Researcher: The target is an anti-sigma factor from Verrucomicrobiae bacterium.

Target sequence: MNNEFEILSAFLESFEPEVSGRSAEPVSDADRDKIERFARGELGADERAAVAPMLAANENAMRVLLRALGKGA

Starting minibinder: SSKELSKRIMAVIIYLIELLIAYIKGIDPKKVSIKSLKKKQRNIRKAIDMAIEESEKNGLTEKVKELKEKRTELDEAFKKKLKEVEEVHQ

In silico complex, binder last:
């Protein structure tokens, strides 16, 4: 359902308080793995705390998350 | 698009709300205006209410309960931060 993805995007945008620009840096293989594990609910609280700022700051990281959630059936 | 996919997305949303609560608690009250903080609260609350409505439509009763609990926690965090900001500016 596309509504859930729109709601998710709204939450990620709320992590951008004063700095508006997002980077488009390549996502490393290690970071990709973390994002995919985040999407599967496999990360502990400390690991989740590390991933959320990356998702808010890097549009390629956001794309990885959205792709992983689309495969999660 | 399945009930299971919706459940996975809502689980991620709940994790993000937990992180957002921690973020709000860490905001420096000297560096934010009351107006901007209230706008942020309004936007985030709207998004949470949409997530609750969507979870209800998809029959995700457990997620509805979790989202409502996090909504309460978030509202409390904003209330405390707004009070801190008011005290610093007055």
């Amino acid at each position: 359902m596309n509504n859930e993805f729109e709601i998710l995007s709204a939450f990620l945008e709320s992590f951008e308080p004063e700095v508006s620009g997002r980077s488009a840096e390549p996502v490393s293989d290690a970071d990709r793995d973390k994002i995919e594990r985040f999407a599967r609910g496999e990360l502990g609280a400390d690991e989740r705390a590390a991933v959320a700022p990356m998702l808010a700051a890097n549009e390629n990281a956001m794309r990885v998350l959205l792709r992983a959630l689309g495969k999660g059936a | 698009s399945s009930k299971e996919l919706s459940k996975r997305i809502m689980a991620v949303i709940i994790y993000l709300i937990e992180l957002l609560i921690a973020y709000i608690k860490g905001i420096d009250p000297k560096k934010v205006s009351i107006k901007s903080l209230k706008k942020k609260q309004r936007n985030i609350r709207k998004a949470i209410d949409m997530a609750i409505e969507e979870s209800e439509k998809n029959g995700l009763t457990e997620k509805v309960k979790e989202l409502k609990e996090k909504r309460t926690e978030l509202d409390e965090a904003f209330k405390k931060k707004l009070k801190e900001v008011e005290e610093v500016h007055q």

Modeller: All structures and binding changes here are computed, reflecting how a structure prediction model rates each variant's interface, and none is measured.

Researcher: The starting design is our template, the running best against which each trial is compared. What does E to D at position 54, in the binder's second helix, do?

Modeller: Predicted affinity is about the same, so the template stays. E54 hydrogen-bonds to target N3 and rests against I7 and the like-charged E4. The shorter aspartate stays beside E4 and I7 but no longer reaches N3, which suggests that this hydrogen bond is dispensable.

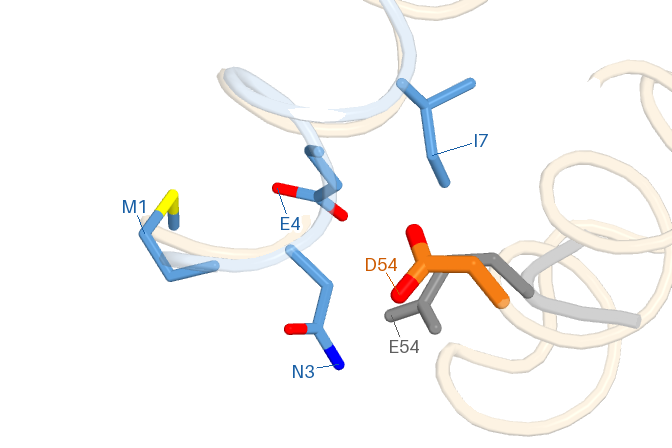
E to D at position 54 near target N3, E4 and I7, with the old side chain gray, the new one orange and target residues blue. These views use one predicted model apiece and draw its polar contacts as dashes; the description keeps to bonds found in a majority of the models.

Researcher: What about K to A at position 83, in the third helix?

Modeller: Predicted binding hardly moves, and the template is unchanged. Neither side chain has a lasting contact with the target. Elsewhere, binder R8 loses its hydrogen bond to the backbone of target A39, apparently at little cost.

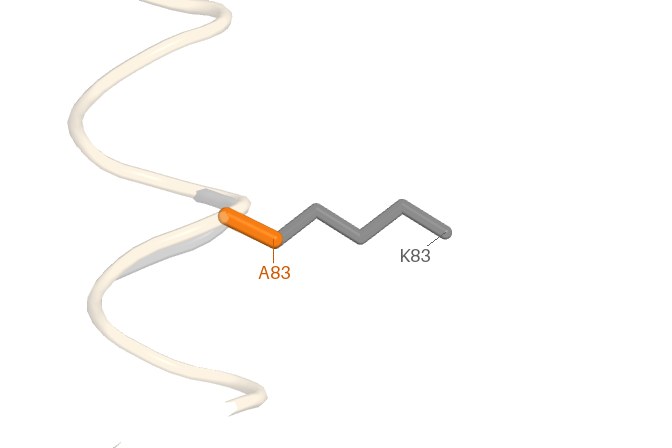
K to A at position 83, the old binder overlaid on the new pose, with no target residue near enough to draw.

Researcher: And L to V at position 19, in the first helix?

Modeller: That is computed to be roughly neutral, so leucine stays. It lies against target F15, R48 and A49, whereas valine meets F15, A52 and A56. A smaller aliphatic group seems able to serve here by finding other nonpolar neighbors.

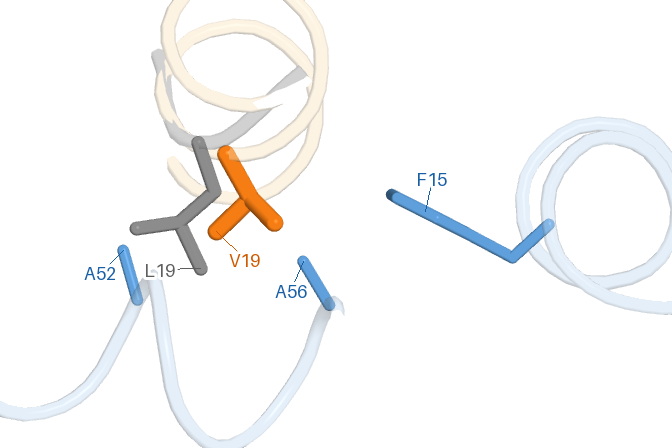
L to V at position 19 near target F15, A52 and A56, the old binder overlaid on the new pose.

Researcher: Suppose we combine I to D at position 9 with L to W at position 19.

Modeller: The pair gives a predicted loss and is dropped. I9 sat against target E4, F5 and L69, and L19 against F15, R48 and A49, but the variant cannot be placed reliably. An acid beside E4 and nonpolar groups could be responsible, as could the bulky tryptophan.

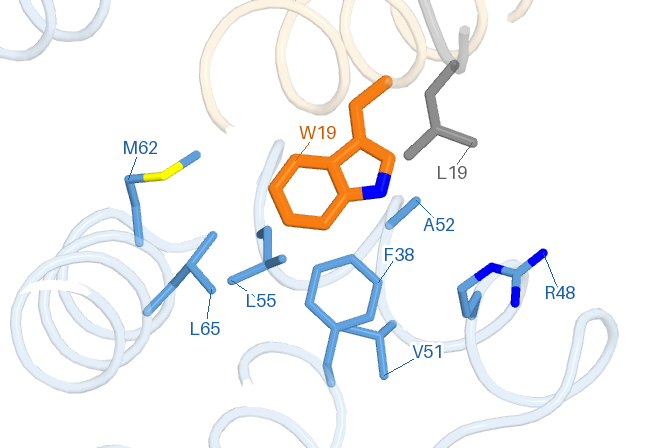
L to W at position 19, with target F38, R48, A52 and L55 among the residues drawn.

Researcher: How about S to R at position 1 and E to K at position 18?

Modeller: Predicted affinity decreases, so neither is kept. Binder S1, at the chain's tip, had no persistent contact, while E18 formed a salt bridge with target R48. The new pose is uncertain. Turning that attraction into repulsion is the likelier cause, though the trial doesn't isolate it.

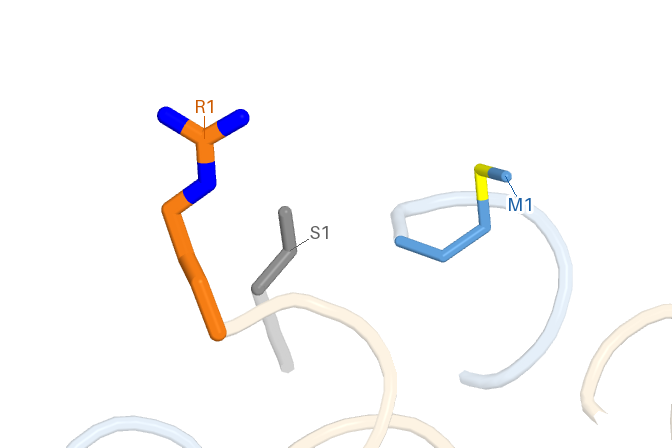
S to R at position 1 near target M1, the variant overlaid on the earlier pose.

Researcher: What follows from Y to D at position 15 and A to M at position 51?

Modeller: This is a poorer predicted binder, and we set it aside. Y15 lay across target F38, G41 and R48, and A51 just grazed I7. No dependable pose emerges. Aspartate may cover that surface badly, or methionine may crowd the second helix against the target.

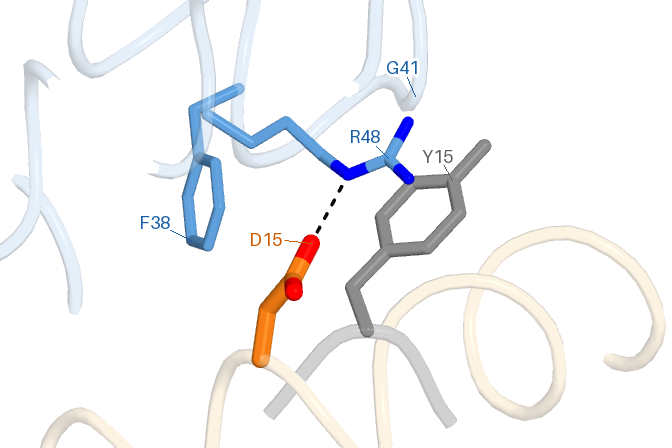
Y to D at position 15 near target F38, G41 and R48.

Researcher: Take S to A at position 6, in the first helix.

Modeller: There is no appreciable predicted change, and serine remains. Its hydroxyl hydrogen-bonds to target E4, while alanine simply touches that residue. This bond, near the end of the interface, appears to contribute little.

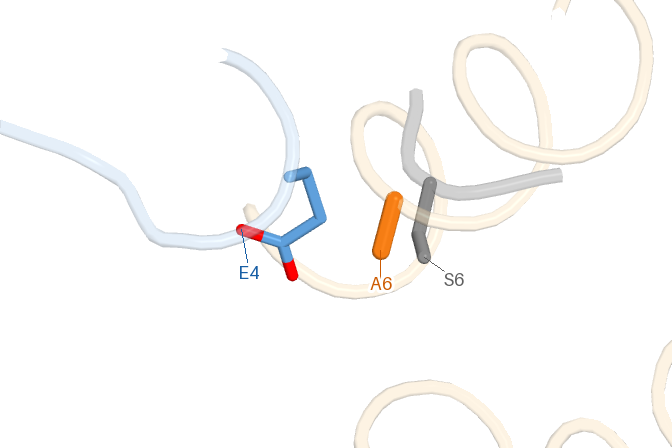
S to A at position 6 beside target E4.

Researcher: What of I to T at position 9, Y to L at position 15, L to E at position 20 and A to N at position 47?

Modeller: Together they give a predicted gain and become the template. Binder T9 touches target E4 and L8, where isoleucine touched E4, F5 and L69. L15 retains only tyrosine's contact with R48. E20 still lies against target F15 and now hydrogen-bonds to S14, while N47, like alanine, meets F11. Binder V12 also picks up target A39. Polar groups may suit the rim of this hydrophobic surface, but no single mutation can take the credit.

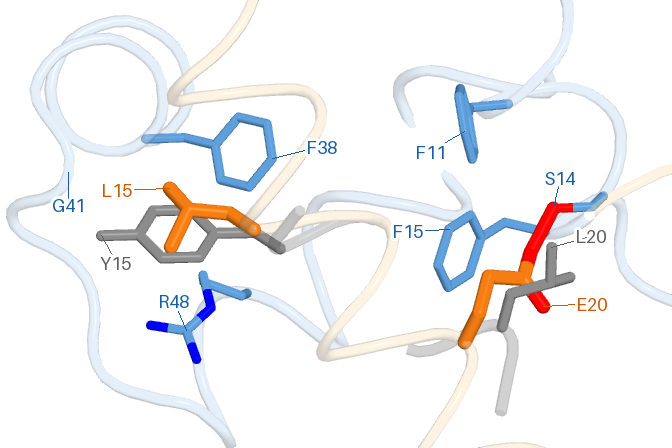
Y to L at position 15 and L to E at position 20, with target F11, S14, F15, F38 and R48.

Researcher: From there, consider L to E at position 15, L to M at position 16, E to H at position 18 and E to L at position 20.

Modeller: The set is computed to be strongly unfavorable and is discarded. It removes the salt bridge to target R48 and the hydrogen bond to S14, puts an acid where L15 touched R48, and alters L16, which nestled among target F11, L12, F15 and F38. Without a trustworthy pose, I can't divide the blame.

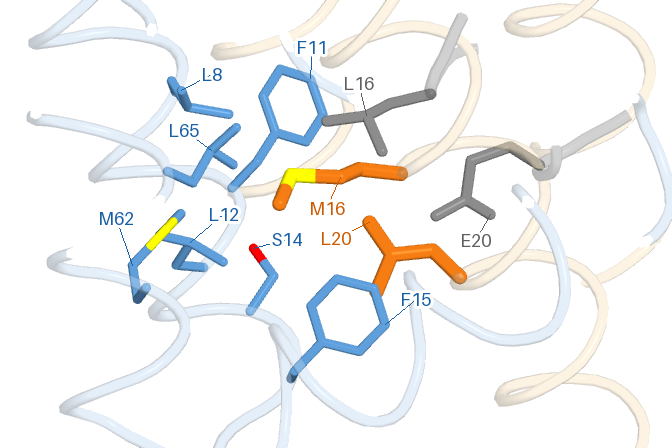
L to M at position 16 and E to L at position 20, with target L8, F11, L12, S14 and F15.

Researcher: And Y to Q at position 23 with V to A at position 88?

Modeller: Predicted affinity increases greatly, and both enter the template. Y23 had no regular target contact, but the slimmer glutamine lies against target F15, perhaps helping to cover its ring. Position 88, in the third helix, makes no steady contact either way, and binder L19 loses touch with target R48. Q23 is the more obvious candidate, though an indirect effect of A88 remains possible.

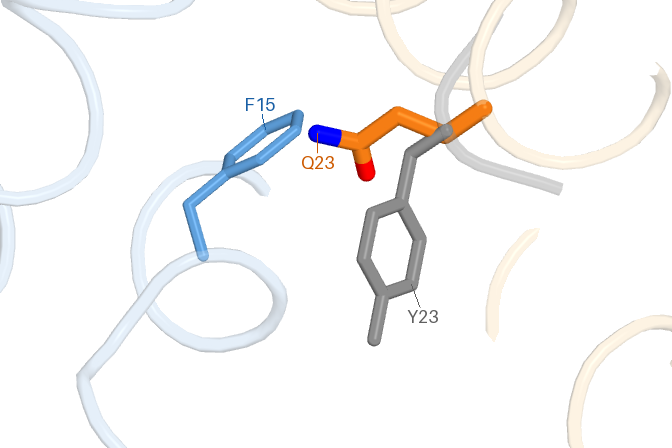
Y to Q at position 23 beside target F15.

Researcher: What happens with L to R at position 19 and E to R at position 54?

Modeller: They bring a large predicted loss, so the template holds. L19 sat against target F15 and A49, and E54 beside N3, E4 and I7. The variant's placement is unreliable. Arginine at 54 might have complemented target E4, but at 19 it puts a charge on a nonpolar patch near R48, which could outweigh any benefit.

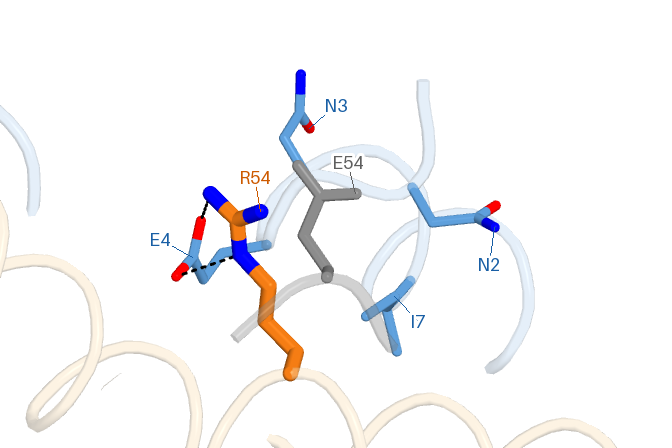
E to R at position 54 near target N2, N3, E4 and I7.

Researcher: How does A to F at position 51 fare alone?

Modeller: It is a much poorer predicted binder and is rejected. Alanine only brushes target I7, and with phenylalanine no convincing complex forms. I infer that there is little room here, which would also fit the earlier trial containing methionine.

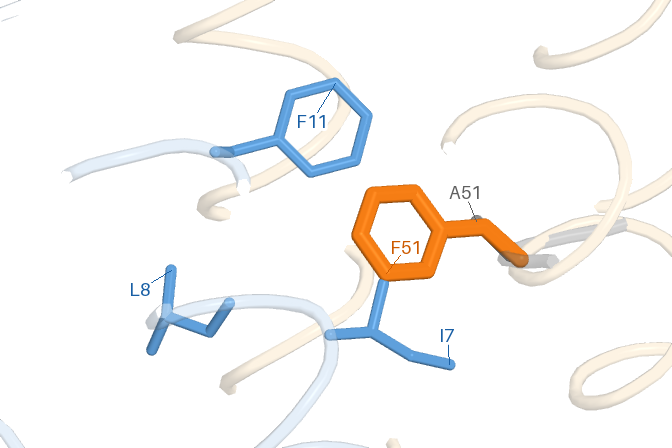
A to F at position 51 near target I7, L8 and F11, the variant overlaid on the earlier pose.

Researcher: And I to L at position 13, in the first helix?

Modeller: Predicted affinity decreases sharply, so isoleucine stays. Both isomers contact target I7, L8 and F11, and the only contact lost is between binder T9 and target F5. That hardly explains so large a drop. Isoleucine's branching close to the backbone may fit this hydrophobic patch more exactly.

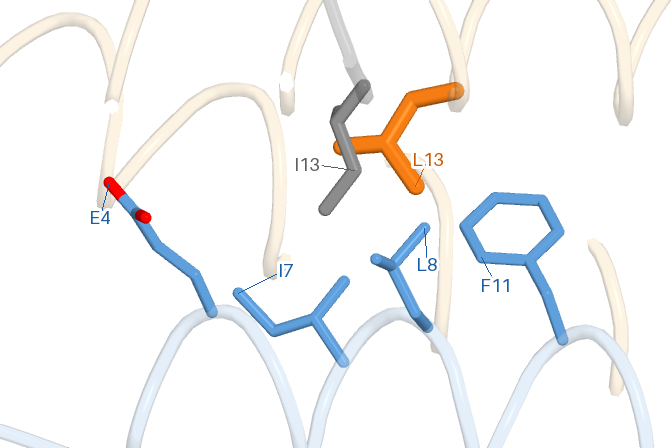
I to L at position 13 near target E4, I7, L8 and F11.

Researcher: Consider L to I at position 5, V to M at position 12, L to F at position 19 and E to K at position 20.

Modeller: These are computed to be highly unfavorable, and none is carried forward. Binder L5 met target F5 and L69, V12 met F38 and A39, L19 met F15 and A49, and E20 hydrogen-bonded to S14. The resulting pose is too doubtful to read. Larger groups at 12 and 19 might overfill their sites, but the reshaping at 5 or the charge reversal at 20 could also matter.

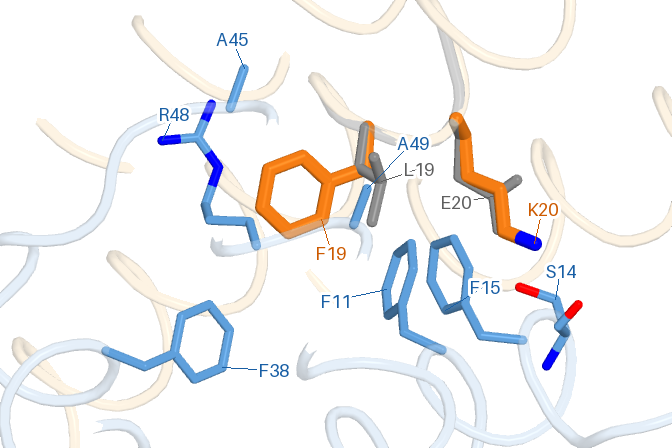
L to F at position 19 and E to K at position 20 near target S14, F15, R48 and A49, the variant overlaid on the earlier pose.

Researcher: What about T to V at position 9 with L to G at position 19?

Modeller: A large predicted loss rules the pair out. Valine keeps threonine's neighbors, target E4, F5 and L8. Glycine, however, loses A49 and scarcely reaches F15, and binder V12 slips off target A39. I suspect the glycine, which removes hydrophobic surface and tends to weaken helices, although valine isn't cleared.

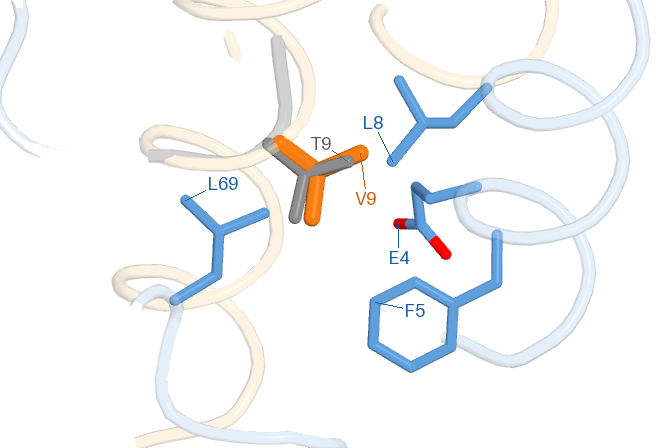
T to V at position 9 near target E4, F5, L8 and L69.

Researcher: Now take L to K at position 15.

Modeller: This is a better predicted binder and becomes the template. Lysine lies against target R48 as leucine did, yet brings a like charge close to it, so the contacts don't explain the gain. Possibly its long carbon chain preserves the packing while its charged tip reaches water.

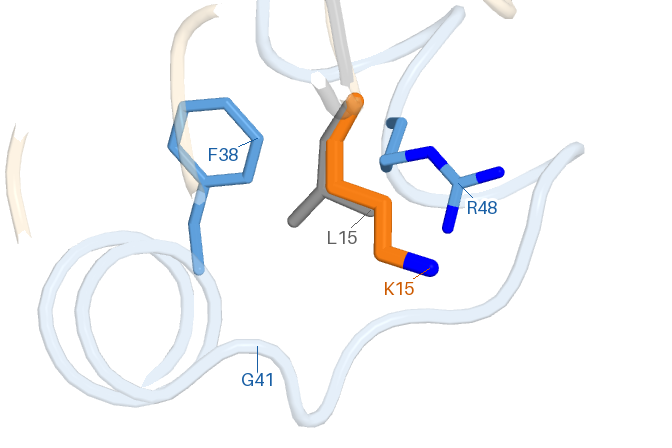
L to K at position 15 near target F38, G41 and R48.

Researcher: What comes of K to S at position 15, L to M at position 16, M to Q at position 50 and E to G at position 54?

Modeller: Predicted affinity decreases steeply, and the template stands. Binder S15 leaves target R48 for a hydrogen bond to the F38 backbone. M16 keeps target L12 and F15 but trades F38 for F11 and L69. Q50 and G54 only skim I7, which their predecessors lay against, and the hydrogen bond to N3 disappears. Binder R8 also loses its hold on target L69. Thinner coverage of I7 is one plausible cause among several.

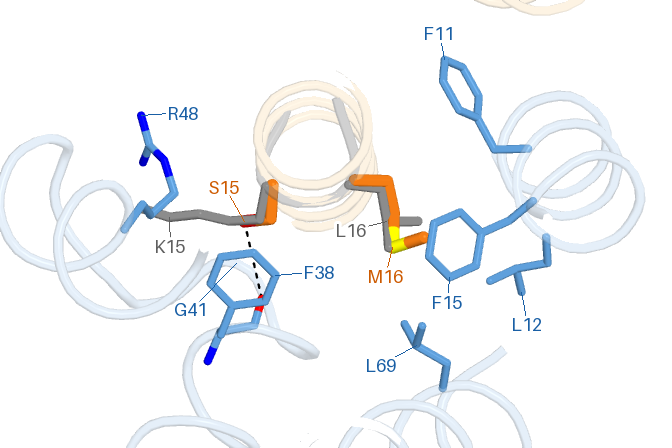
L to M at position 16 and K to S at position 15 near target F11, L12, F15, F38 and R48, the old binder overlaid on the new pose.

Researcher: And L to Q at position 19?

Modeller: On its own it is computed to be very unfavorable, so we keep leucine. Glutamine still touches target F15 but exchanges A49 for R48. Since valine was tolerated on the starting design and a roughly leucine-sized amide is not tolerated here, this site seems to need nonpolar character.

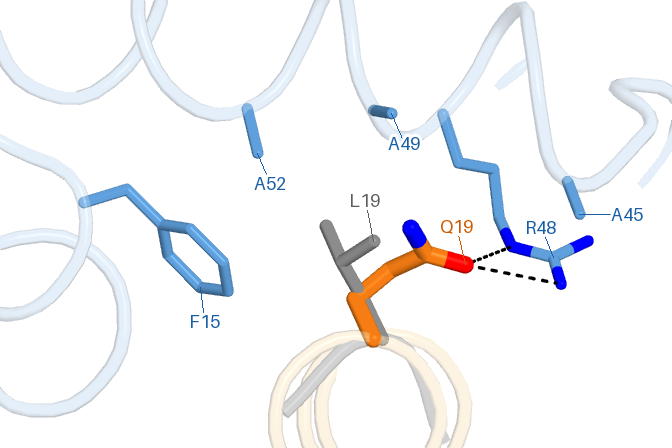
L to Q at position 19 near target F15, R48 and A49.

Researcher: How about T to I at position 9 and N to D at position 47?

Modeller: The result is a large predicted loss, and neither is adopted. Isoleucine keeps target E4 and L8 but loses F5, while aspartate keeps F11 but loses A10. Binder L5 also leaves target F5 and binder R8 leaves target L69, although binder E4 and L16 gain target A73 and F11, respectively. Extra bulk at 9 may shift the first helix, or a charge beside F11 may be costly.

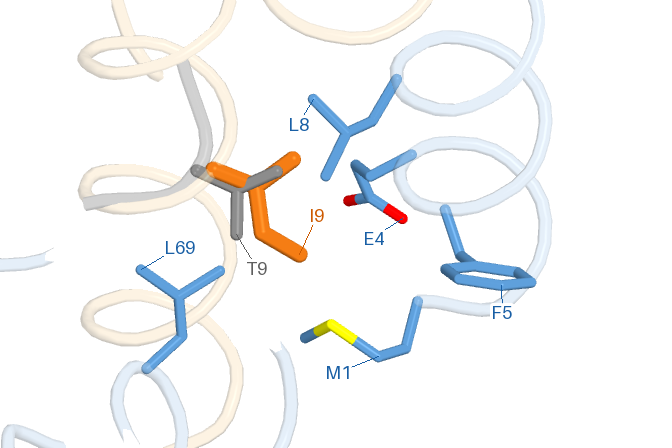
T to I at position 9 near target E4, F5, L8 and L69.

Researcher: Which design comes out best overall?

Modeller: The template carrying T9, K15, E20, Q23, N47 and A88. It is a far better predicted binder than the start, with a confidently modelled interface.

Final sequence: SSKELSKRTMAVIIKLIELEIAQIKGIDPKKVSIKSLKKKQRNIRKNIDMAIEESEKNGLTEKVKELKEKRTELDEAFKKKLKEVEEAHQ

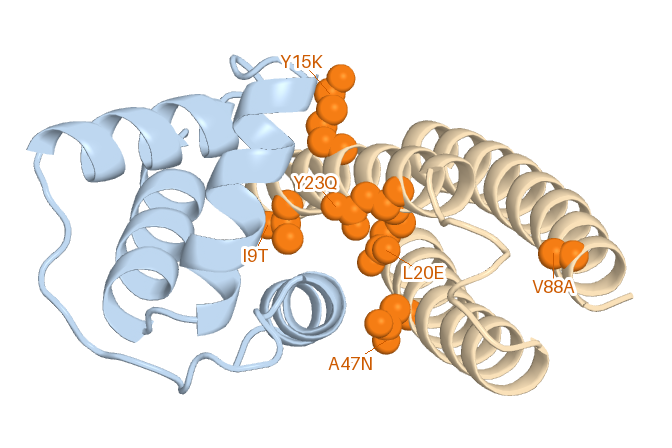
The final complex, with the target pale blue, the binder pale orange and side chains that differ from the start as orange spheres.

Researcher: So what does this target want from a binder?

Modeller: The predictions favor a closely fitted hydrophobic stripe along the first helix. Binder L5, V12, I13, L16, I17 and L19 cover a target surface built from F5, I7, L8, F11, L12, F15, F38 and L69, with I48 and M50 helping from the second helix. The clearest single-mutation evidence supports isoleucine at 13, a modest aliphatic side chain at 19 and a small residue at 51.

Around that stripe, they favor polar side chains. Lysine beats leucine at binder position 15, and E18 pairs with target R48. Binder T9 by target F5, E20 by S14, Q23 by F15 and N47 by F11 also belong to the best design, though each arrived with other mutations. The hydrogen bonds from binder S6 and E54 looked optional in the starting design.

The predictions argue against bulk at 51, a polar residue at 19 and even leucine at 13. Less certainly, since these came in combinations, they disfavor glycine or aromatic rings at 19, acids at 9, 15 or 47, and giving up the glutamates at 18 and 20.